The antibody Fv in this run covers a patch of loops and strand edges on small ribosomal subunit protein uS17. The heavy chain lies over a loop of mixed charge, and the light chain reaches across a neighbouring surface rich in arginine and lysine.

Target sequence: MEARNLRKTRTGVVTSNKMEKTITVAVERKVKHPIYGKFVKKTTKFHAHDDKNECSIGDIVKIMETRPLSKTKRWRLVEVVEKVK

Starting design: VH: EVQLQESGPSLVKPSQTLSLTCSVTGDSVSSDSWSWIRKFPGNKLEYMGYISSKGRIYYHPSLKSRISITRDTSKNQHYLQLSSVTTEDTATYYCANGYSYYWGEGTLVTVSA VL: DIVLTQSPATLSVTPGDSVSLSCRASQSVDEFVHWYQQKSHESPRLLIKYADELQSGIPSRFSGSGSGTDFTLSINSVETEDFGMYFCQQSLKNPETFGGGTKLEIK

Predicted structure:
């Protein structure tokens, strides 16, 4: 199975790192309002695995979907793109 | 190239504290996470705990009351202390980086009277 | 704690054979399984991370597969330097745990 070739990635901001090996990542996107046509921001929060608790709140991170056939459909940390100062 | 080397006593008496040092060359102790793993007689491996690059700590629950993992960035070292040892703590002790790309050579520690 | 059960405990083969080593988890660990090789008198060496990602510098005859509870390390055409112990490890839940190992030995 070629699951690696179909994996989704997202970039967002870490909003929580309180749980062991788990970060919450907020990903913003712009969507067109169905009635007014104006773009509005929508934020989706994802839970991702952080093996060694490396992330701090405010870090900009890249996360990747775990395999599509996984029972949990988890995301995992790929890299810290920008550390919070 | 990153290299790790364990050092410390090879023989420790019961009830004493086992203290091991891991010396890191080729990278900064502050740039990665660092873990201790031990291998018991009979080839059983135990992940003892780690210290993250941000200084966050995890300890195996069975060791939590006896274990301390610390680091010293000025010496580029990280440390394991395990108090109140028994013969059941006899093992080969390894330091590794958190994602286990790099391992030290390991040091056998025997706990006996 | 998540228990990883490796089988067989010992696998005797002739160089050139292809083999598969099993690691079974007591509960789902998704793809968070890693494989290590440990030869006599050496430290463990990471072979495969996240079930199927070959670590840099590891020969392409090694491969991994699986997700959930059942994982396999495969060695295509075993070479003499491949004999030794093989361990799986899960990193999904604390405490991180290792399997009991499979010894790959010459027949």
């Amino acid at each position: 199975m070629e699951a690696r070739n179909l994996r989704k990635t997202r970039t967002g901001v870490v909003t929580s790192n309180k749980m062991e090996k788990t970060i919450t990542v907020a990903v913003e996107r712009k969507v067109k309002h169905p009635i007014y046509g104006k773009f509005v921001k929508k934020t989706t929060k994802f839970h991702a695995h952080d093996d060694k608790n490396e992330c701090s709140i405010g870090d900009i991170v890249k996360i990747m979907e775990t395999r599509p056939l996984s029972k949990t459909k988890r995301w995992r940390l790929v890299e810290v793109v920008e550390k919070v100062k | 190239e990153v290299q790790l080397q364990e050092s410390g006593p090879s023989l420790v008496k019961p009830s004493q504290t086992l203290s091991l040092t891991c010396s890191v060359t080729g990278d900064s102790v502050s740039s990665d996470s660092w873990s201790w793993i031990r291998k018991f007689p009979g080839n059983k491996l135990e992940y003892m705990g780690y210290i993250s690059s941000k200084g966050r700590i995890y300890y195996h629950p069975s060791l939590k009351s006896r274990i301390s993992i610390t680091r010293d960035t000025s010496k580029n070292q990280h440390y394991l202390q395990l108090s109140s040892v028994t013969t059941e703590d006899t093992a080969t002790y390894y330091c590794a980086n958190g994602y286990s790309y790099y391992w030290g050579e390991g040091t056998l520690v025997t706990v006996s009277a | 704690d998540i228990v990883l059960t490796q089988s067989p405990a010992t696998l005797s083969v002739t160089p050139g054979d292809s083999v598969s080593l099993s690691c079974r988890a007591s509960q789902s660990v998704d793809e968070f399984v890693h494989w290590y090789q440990q030869k006599s008198h050496e430290s463990p060496r990471l072979l495969i991370k996240y079930a199927d990602e070959l670590q840099s510098g590891i020969p392409s005859r090694f491969s991994g597969s699986g997700s959930g509870t059942d994982f396999t390390l495969s060695i295509n055409s075993v070479e003499t330097e491949d004999f030794g112990m093989y361990f799986c490890q899960q990193s999904l839940k604390n405490p991180e745990t290792f399997g009991g190992g499979t010894k790959l030995e010459i027949k």

All structures and outcomes here are computed, with each effect inferred by comparing predicted interfaces rather than measured. Residues are numbered sequentially along each chain, not by an antibody numbering scheme. Each candidate is made from, and compared with, the best design so far, called the working design.

## Candidate 1: two tyrosines

With heavy-chain Tyr99 to Arg in CDR-H3 and light-chain Tyr50 to Phe in CDR-L2, predicted binding is essentially unchanged. Heavy-chain Tyr99 packs against target Asp51 and Lys52, whereas arginine forms salt bridges with target Asp51 and Glu54. The phenylalanine loses the tyrosine's hydrogen bonds, including one to target Asp51, but still rests on target Arg76. Gains and losses may cancel, and the starting design stays.

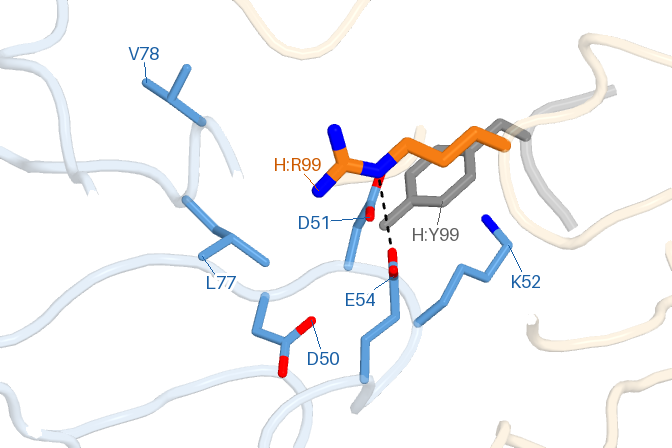
Heavy-chain Tyr99 to Arg, with the old side chain gray, the new one orange, and target residues including Asp51, Lys52 and Glu54 blue. In every panel, a dashed line is a polar contact in that particular model; a bond that most other predictions lack is treated as absent in the text.

## Candidate 2: CDR-L1 and heavy-chain 50

Heavy-chain Tyr50 to His, combined with light-chain Asp30 to Asn, Glu31 to Leu and Phe32 to Ser, reduces predicted binding. No reliable pose emerges, so only the old contacts offer clues. Light-chain Glu31 pairs with target Arg4, Arg7, Arg67 and Arg76, and light-chain Asp30 with target Arg74. Removing both acids from such a basic surface plausibly hurts, though the smaller side chains at the other positions could also cost packing.

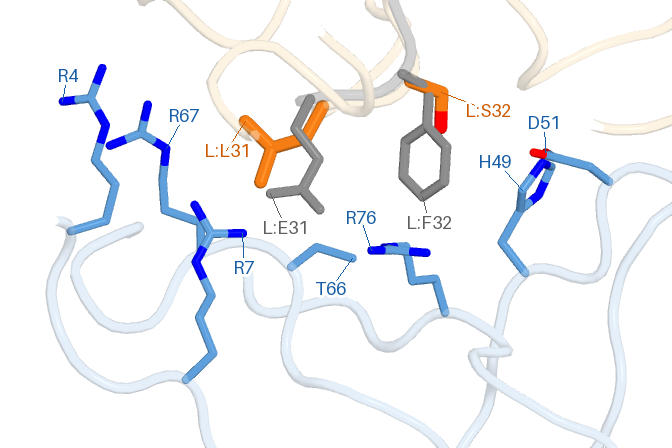
Light-chain Glu31 to Leu and Phe32 to Ser, with target Arg4, Arg7, His49, Thr66, Arg67 and Arg76.

## Candidate 3: across the light chain

The light-chain substitutions are Asp30 to Glu, Tyr50 to Gly, Leu92 to Arg and Asn94 to Gly. Predicted binding is greatly reduced, and the model cannot place the Fv confidently. The glycines remove side chains that contact target Asp51 and Arg76 (from light-chain Tyr50) and target Glu20 and Lys21 (from light-chain Asn94). The new arginine replaces a leucine lying against target Arg74, which may add repulsion.

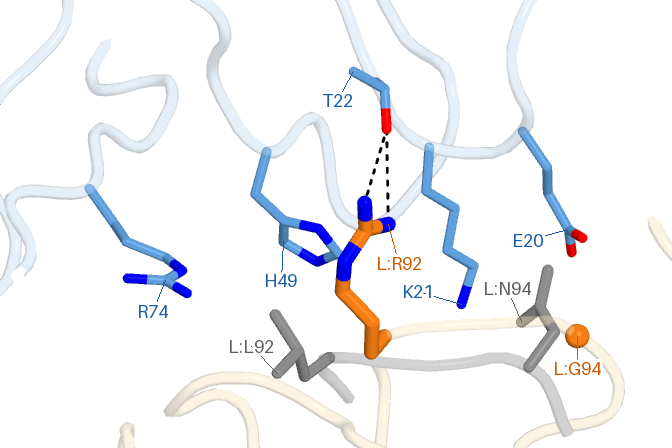
Light-chain Asn94 to Gly and Leu92 to Arg, with target Glu20, Lys21 and Arg74.

## Candidate 4: heavy-chain 33 and light-chain 51

Heavy-chain Ser33 to Ala plus light-chain Ala51 to Trp leaves predicted binding about the same. The new alanine gives up a hydrogen bond to target Glu54 and leans on target Lys52. The tryptophan packs against target Arg67, but light-chain Glu31 stops doing so. This looks like an exchange of contacts, and neither substitution is kept.

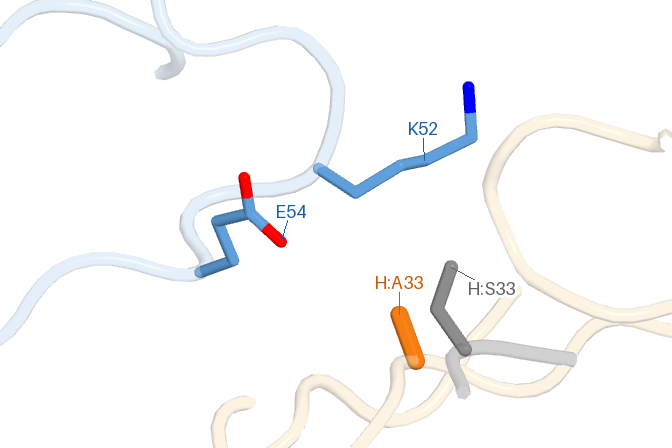
Heavy-chain Ser33 to Ala beside target Lys52 and Glu54.

## Candidate 5: the first CDR of each chain

Predicted binding is reduced when heavy-chain Ser33 to Tyr accompanies light-chain Glu31 to Asn. The tyrosine trades a hydrogen bond for packing on target Lys52 and Glu54, and heavy-chain Gly98 loses its backbone bond to that lysine. The asparagine touches only target Thr66, with the glutamate's salt bridges gone. Lost charge pairing is the likelier cause, although this pair does not isolate it.

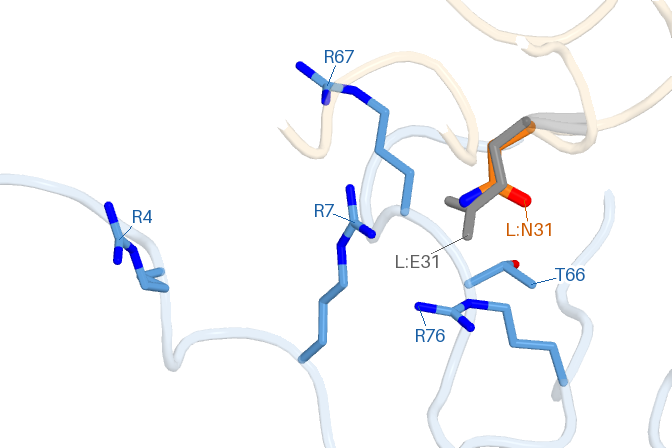
Light-chain Glu31 to Asn, with target Arg4, Arg7, Thr66, Arg67 and Arg76.

## Candidate 6: heavy-chain 98 and light-chain 32

Pairing heavy-chain Gly98 to Gln with light-chain Phe32 to Thr leaves predicted binding effectively unchanged. Glutamine packs on target Lys52 in place of glycine's backbone hydrogen bond. Threonine only grazes target His49 and Asp51, whereas the phenylalanine sits against target His49, Thr66 and Arg76. That ring appears dispensable here, unless the extra packing around target Lys52 masks its loss.

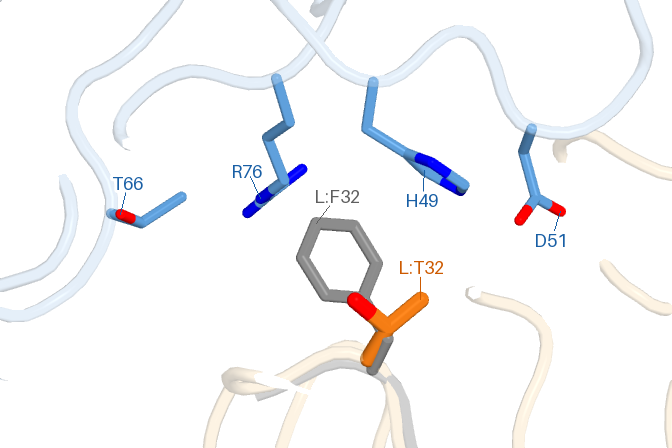
Light-chain Phe32 to Thr, with target His49, Asp51, Thr66 and Arg76.

## Candidate 7: CDR-L2 and the heavy chain

Here heavy-chain Tyr50 to Val and Gly98 to Tyr join light-chain Tyr50 to Gly and Glu53 to Lys. Predicted binding is sharply reduced, with no dependable pose. Light-chain Glu53 forms salt bridges with target Arg4 and Arg76, so lysine would be expected to turn attraction into repulsion. The rings lying on target Lys52 and Arg76 also disappear, so the blame cannot be assigned to one substitution.

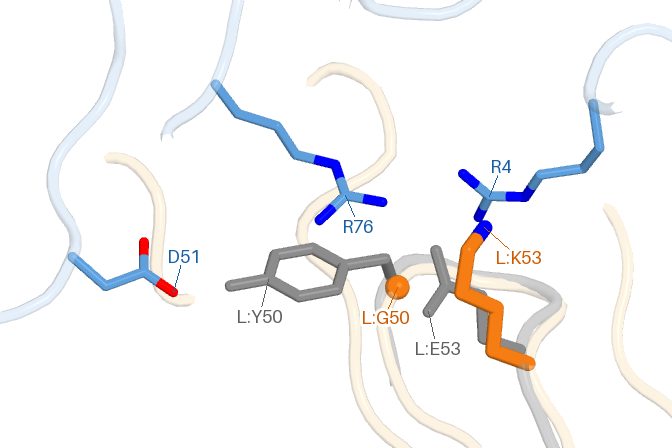
Light-chain Glu53 to Lys and Tyr50 to Gly, laid onto the earlier design's pose, with target Arg4, Asp51 and Arg76.

## Candidate 8: heavy-chain 52 and light-chain 31

Heavy-chain Ser52 to Asp with light-chain Glu31 to Tyr greatly reduces predicted binding. The pose is too uncertain to read new contacts from. Tyrosine can stack on arginine but cannot supply glutamate's charge. The aspartate, meanwhile, replaces a serine that brushes target Glu54, so it may bring like charges together.

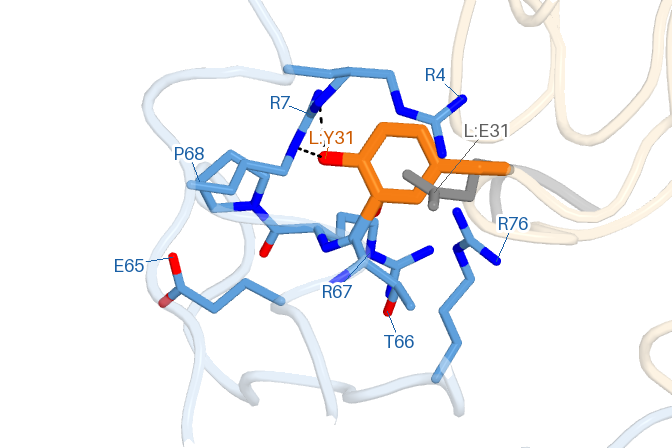
Light-chain Glu31 to Tyr, with target Arg4, Arg7, Arg67 and Arg76.

## Candidate 9: heavy-chain 56 and 98

After heavy-chain Arg56 to Asn and Gly98 to Trp, predicted binding is about unchanged. Asparagine keeps the hydrogen bond to the backbone of target Asn53 but loses the one to target Cys55. Tryptophan packs against target Asp51 and Lys52, while heavy-chain Tyr99 swaps its contact with target Asp51 for one with target Glu54. Position 98 seems able to hold a large side chain, but this pair gains nothing.

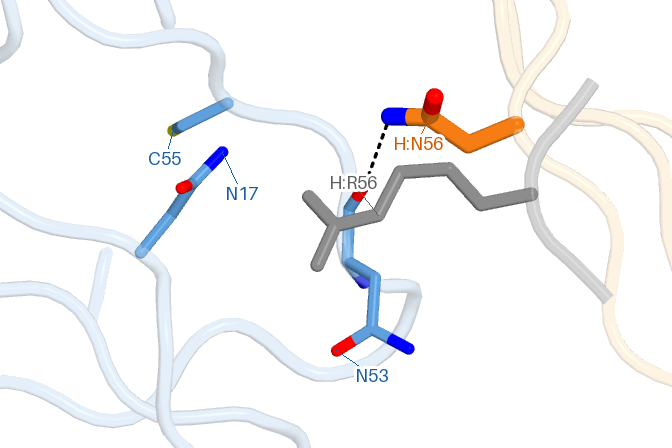
Heavy-chain Arg56 to Asn, with target Asn17, Asn53 and Cys55.

## Candidate 10: CDR-L1 and CDR-L3

Light-chain Glu31 to His, His34 to Ala, Leu92 to Gln and Asn94 to Gln together reduce predicted binding. No convincing pose is found. A mostly neutral histidine is probably a poor stand-in for glutamate among the target's arginines, consistent with the other replacements at this position. The longer amide at light-chain 94 might also fit less well against target Glu20 and Lys21.

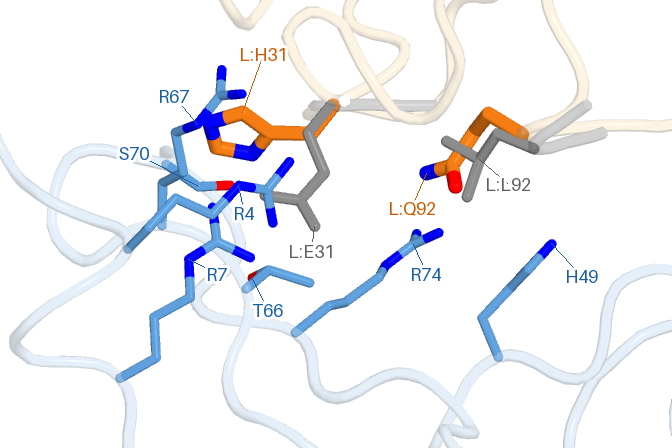
Light-chain Glu31 to His and Leu92 to Gln, laid onto the earlier design's pose, with target Arg4, Arg7, Arg67 and Arg74.

## Candidate 11: heavy-chain 53

On its own, heavy-chain Ser53 to Gly in CDR-H2 leaves predicted binding practically unchanged. The serine's hydrogen bonds to target Glu54 vanish, and glycine makes no lasting contact. Heavy-chain Tyr99 now bonds to that glutamate, which suggests that its partners are interchangeable. The starting design is still the working design.

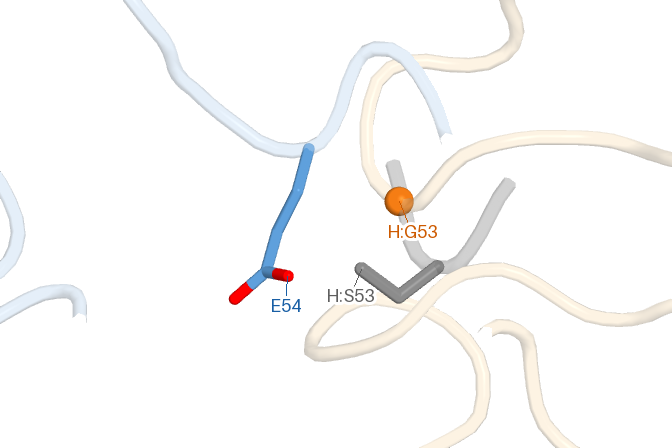
Heavy-chain Ser53 to Gly next to target Glu54.

## Candidate 12: heavy-chain 50

The single substitution heavy-chain Tyr50 to Trp improves predicted binding. Tyrosine packs on target Lys52 and hydrogen-bonds to target Asn53. Tryptophan contacts both target Lys21 and Lys52 and bonds to the backbone of the latter. Heavy-chain Tyr47 also settles against target Lys52, though light-chain Asn94 loses its bond to target Lys21.

An indole offers a broad face for lysine's aliphatic stem and an NH for a backbone carbonyl, which probably explains the gain. This becomes the working design.

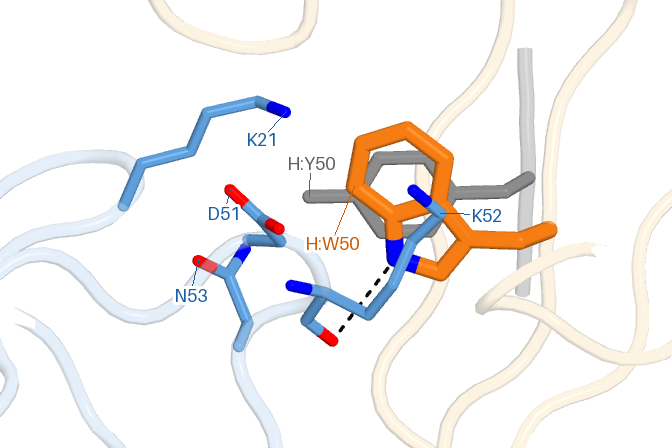
Heavy-chain Tyr50 to Trp, with target Lys21, Asp51, Lys52 and Asn53.

## Candidate 13: heavy-chain 98 and light-chain 53

With heavy-chain Gly98 to Asp and light-chain Glu53 to Trp, predicted binding is heavily reduced. The model settles on no trustworthy pose. Tryptophan cannot keep the glutamate's salt bridge to target Arg76. Aspartate might seem to suit target Lys52, but target Asp51 and Glu54 flank that lysine and could repel it. Either substitution may be responsible, and both are dropped.

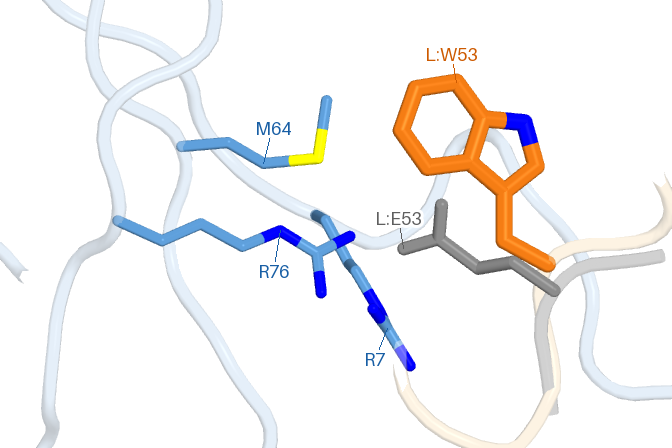
Light-chain Glu53 to Trp, with target Arg7, Met64 and Arg76.

## Candidate 14: heavy-chain 54 and light-chain 32

Predicted binding is improved by heavy-chain Lys54 to Pro together with light-chain Phe32 to Tyr. The lysine pairs with target Asp59 but also lies against target Lys83, a like charge. Proline packs on target Glu54 instead, and heavy-chain Ser52 and Ser53 gain hydrogen bonds to the target's Asn53 backbone and Lys83, respectively. The tyrosine keeps the ring contacts with target His49 and Arg76.

A better-seated CDR-H2 is a plausible explanation, but the two effects are not separated. Both substitutions enter the working design.

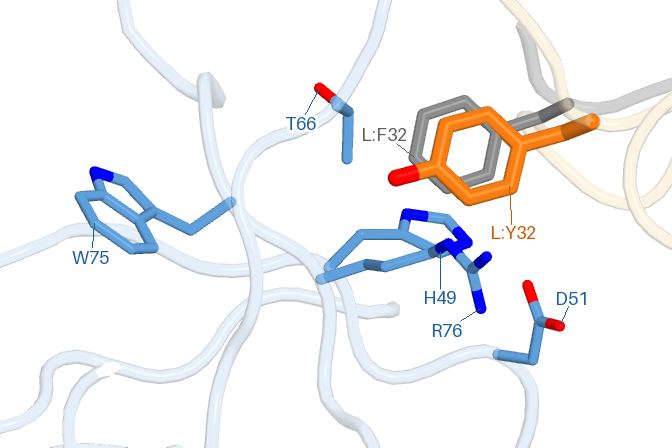
Light-chain Phe32 to Tyr, with target His49, Asp51, Thr66 and Arg76.

## Candidate 15: light-chain 92

Light-chain Leu92 to Met leaves predicted binding essentially unchanged. In the working design, leucine only skims target Lys21 and His49, and the longer methionine adds just a glancing contact with target Lys73. Such loose contacts probably contribute little, and the substitution is not kept.

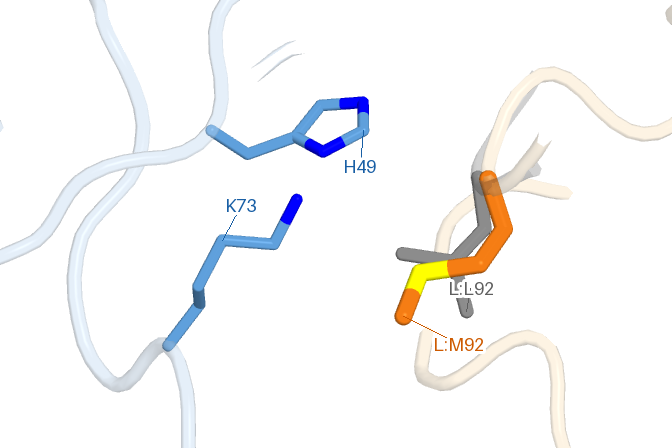
Light-chain Leu92 to Met near target His49 and Lys73.

## Candidate 16: CDR-H2, CDR-H3 and CDR-L3

Heavy-chain Arg56 to Tyr, Gly98 to Ala and Ser100 to Gly, along with light-chain Leu92 to Met, improve predicted binding. Tyrosine retains arginine's packing on target Asn53 but not its bond to the backbone of target Asn17. Alanine keeps the backbone hydrogen bond to target Lys52 and adds packing, while heavy-chain Tyr47 now hydrogen-bonds to that lysine. Methionine rests on target Lys73. Heavy-chain 100 has no steady contact either way, so contacts do not explain any part it plays.

Since methionine alone makes no clear difference, the heavy-chain changes probably contribute, perhaps through a closer fit around target Lys52. All four carry forward.

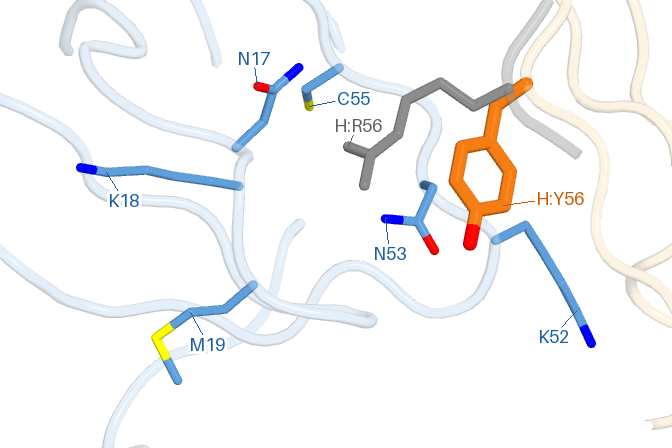
Heavy-chain Arg56 to Tyr, with target Asn17, Lys52, Asn53 and Cys55.

## Candidate 17: two glutamates

Heavy-chain Trp50 to Glu with light-chain Lys93 to Glu greatly reduces predicted binding. The Fv shifts, and the new glutamates pair with target Arg67 and Lys71, respectively. The indole's hold on target Lys52 is gone, as are hydrogen bonds to target Asp51, Glu54 and Ser70. New salt bridges apparently do not make up for losing the earlier fit, and the working design stays.

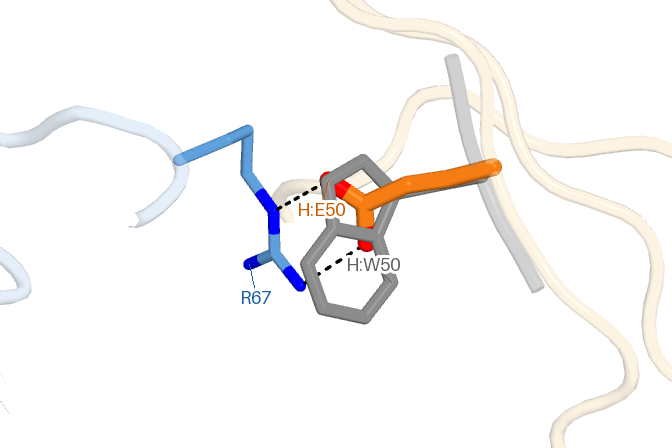
Heavy-chain Trp50 to Glu beside target Arg67, with the old binder laid onto the new pose.

## The resulting design

Candidate 16 is the best overall, with a confidently modelled interface and predicted binding greatly improved over the start. It carries heavy-chain Trp50, Pro54, Tyr56, Ala98 and Gly100, plus light-chain Tyr32 and Met92.

Final sequence: VH: EVQLQESGPSLVKPSQTLSLTCSVTGDSVSSDSWSWIRKFPGNKLEYMGWISSPGYIYYHPSLKSRISITRDTSKNQHYLQLSSVTTEDTATYYCANAYGYYWGEGTLVTVSA VL: DIVLTQSPATLSVTPGDSVSLSCRASQSVDEYVHWYQQKSHESPRLLIKYADELQSGIPSRFSGSGSGTDFTLSINSVETEDFGMYFCQQSMKNPETFGGGTKLEIK

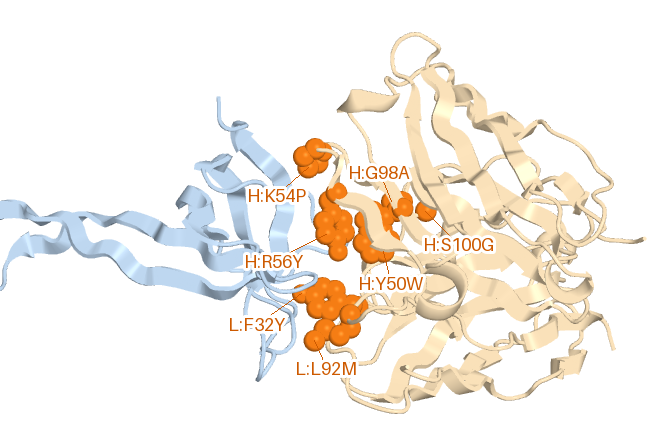
The final complex, with the target pale blue, the binder pale orange and the side chains that differ from the start as orange spheres.

## What this target wants

The predictions favor enclosing target Lys52 with packing and hydrogen bonds. Tryptophan at heavy-chain 50 is the only substitution that improves predicted binding by itself. Heavy-chain Tyr47, Ala98 and Tyr99 complete the site, and light-chain Glu96 supplies the countercharge.

Facing target Arg7 and Arg76, the predictions favor glutamates at light-chain 31 and 53. Every candidate replacing either has reduced predicted binding, though always alongside other substitutions. They also favor a ring at light-chain 50 against target Arg76, where phenylalanine is tolerated and glycine appears only in much poorer candidates. Light-chain Asn94, facing target Glu20 and Lys21, seems worth keeping on similar indirect evidence.

There is more freedom at light-chain 32 and heavy-chain 53 and 56, and leucine or methionine serves at light-chain 92. The patterns to avoid are stripping acids from the arginine-facing side, putting positive charge there, shrinking heavy-chain 50, and adding heavy-chain acids near target Asp51 and Glu54.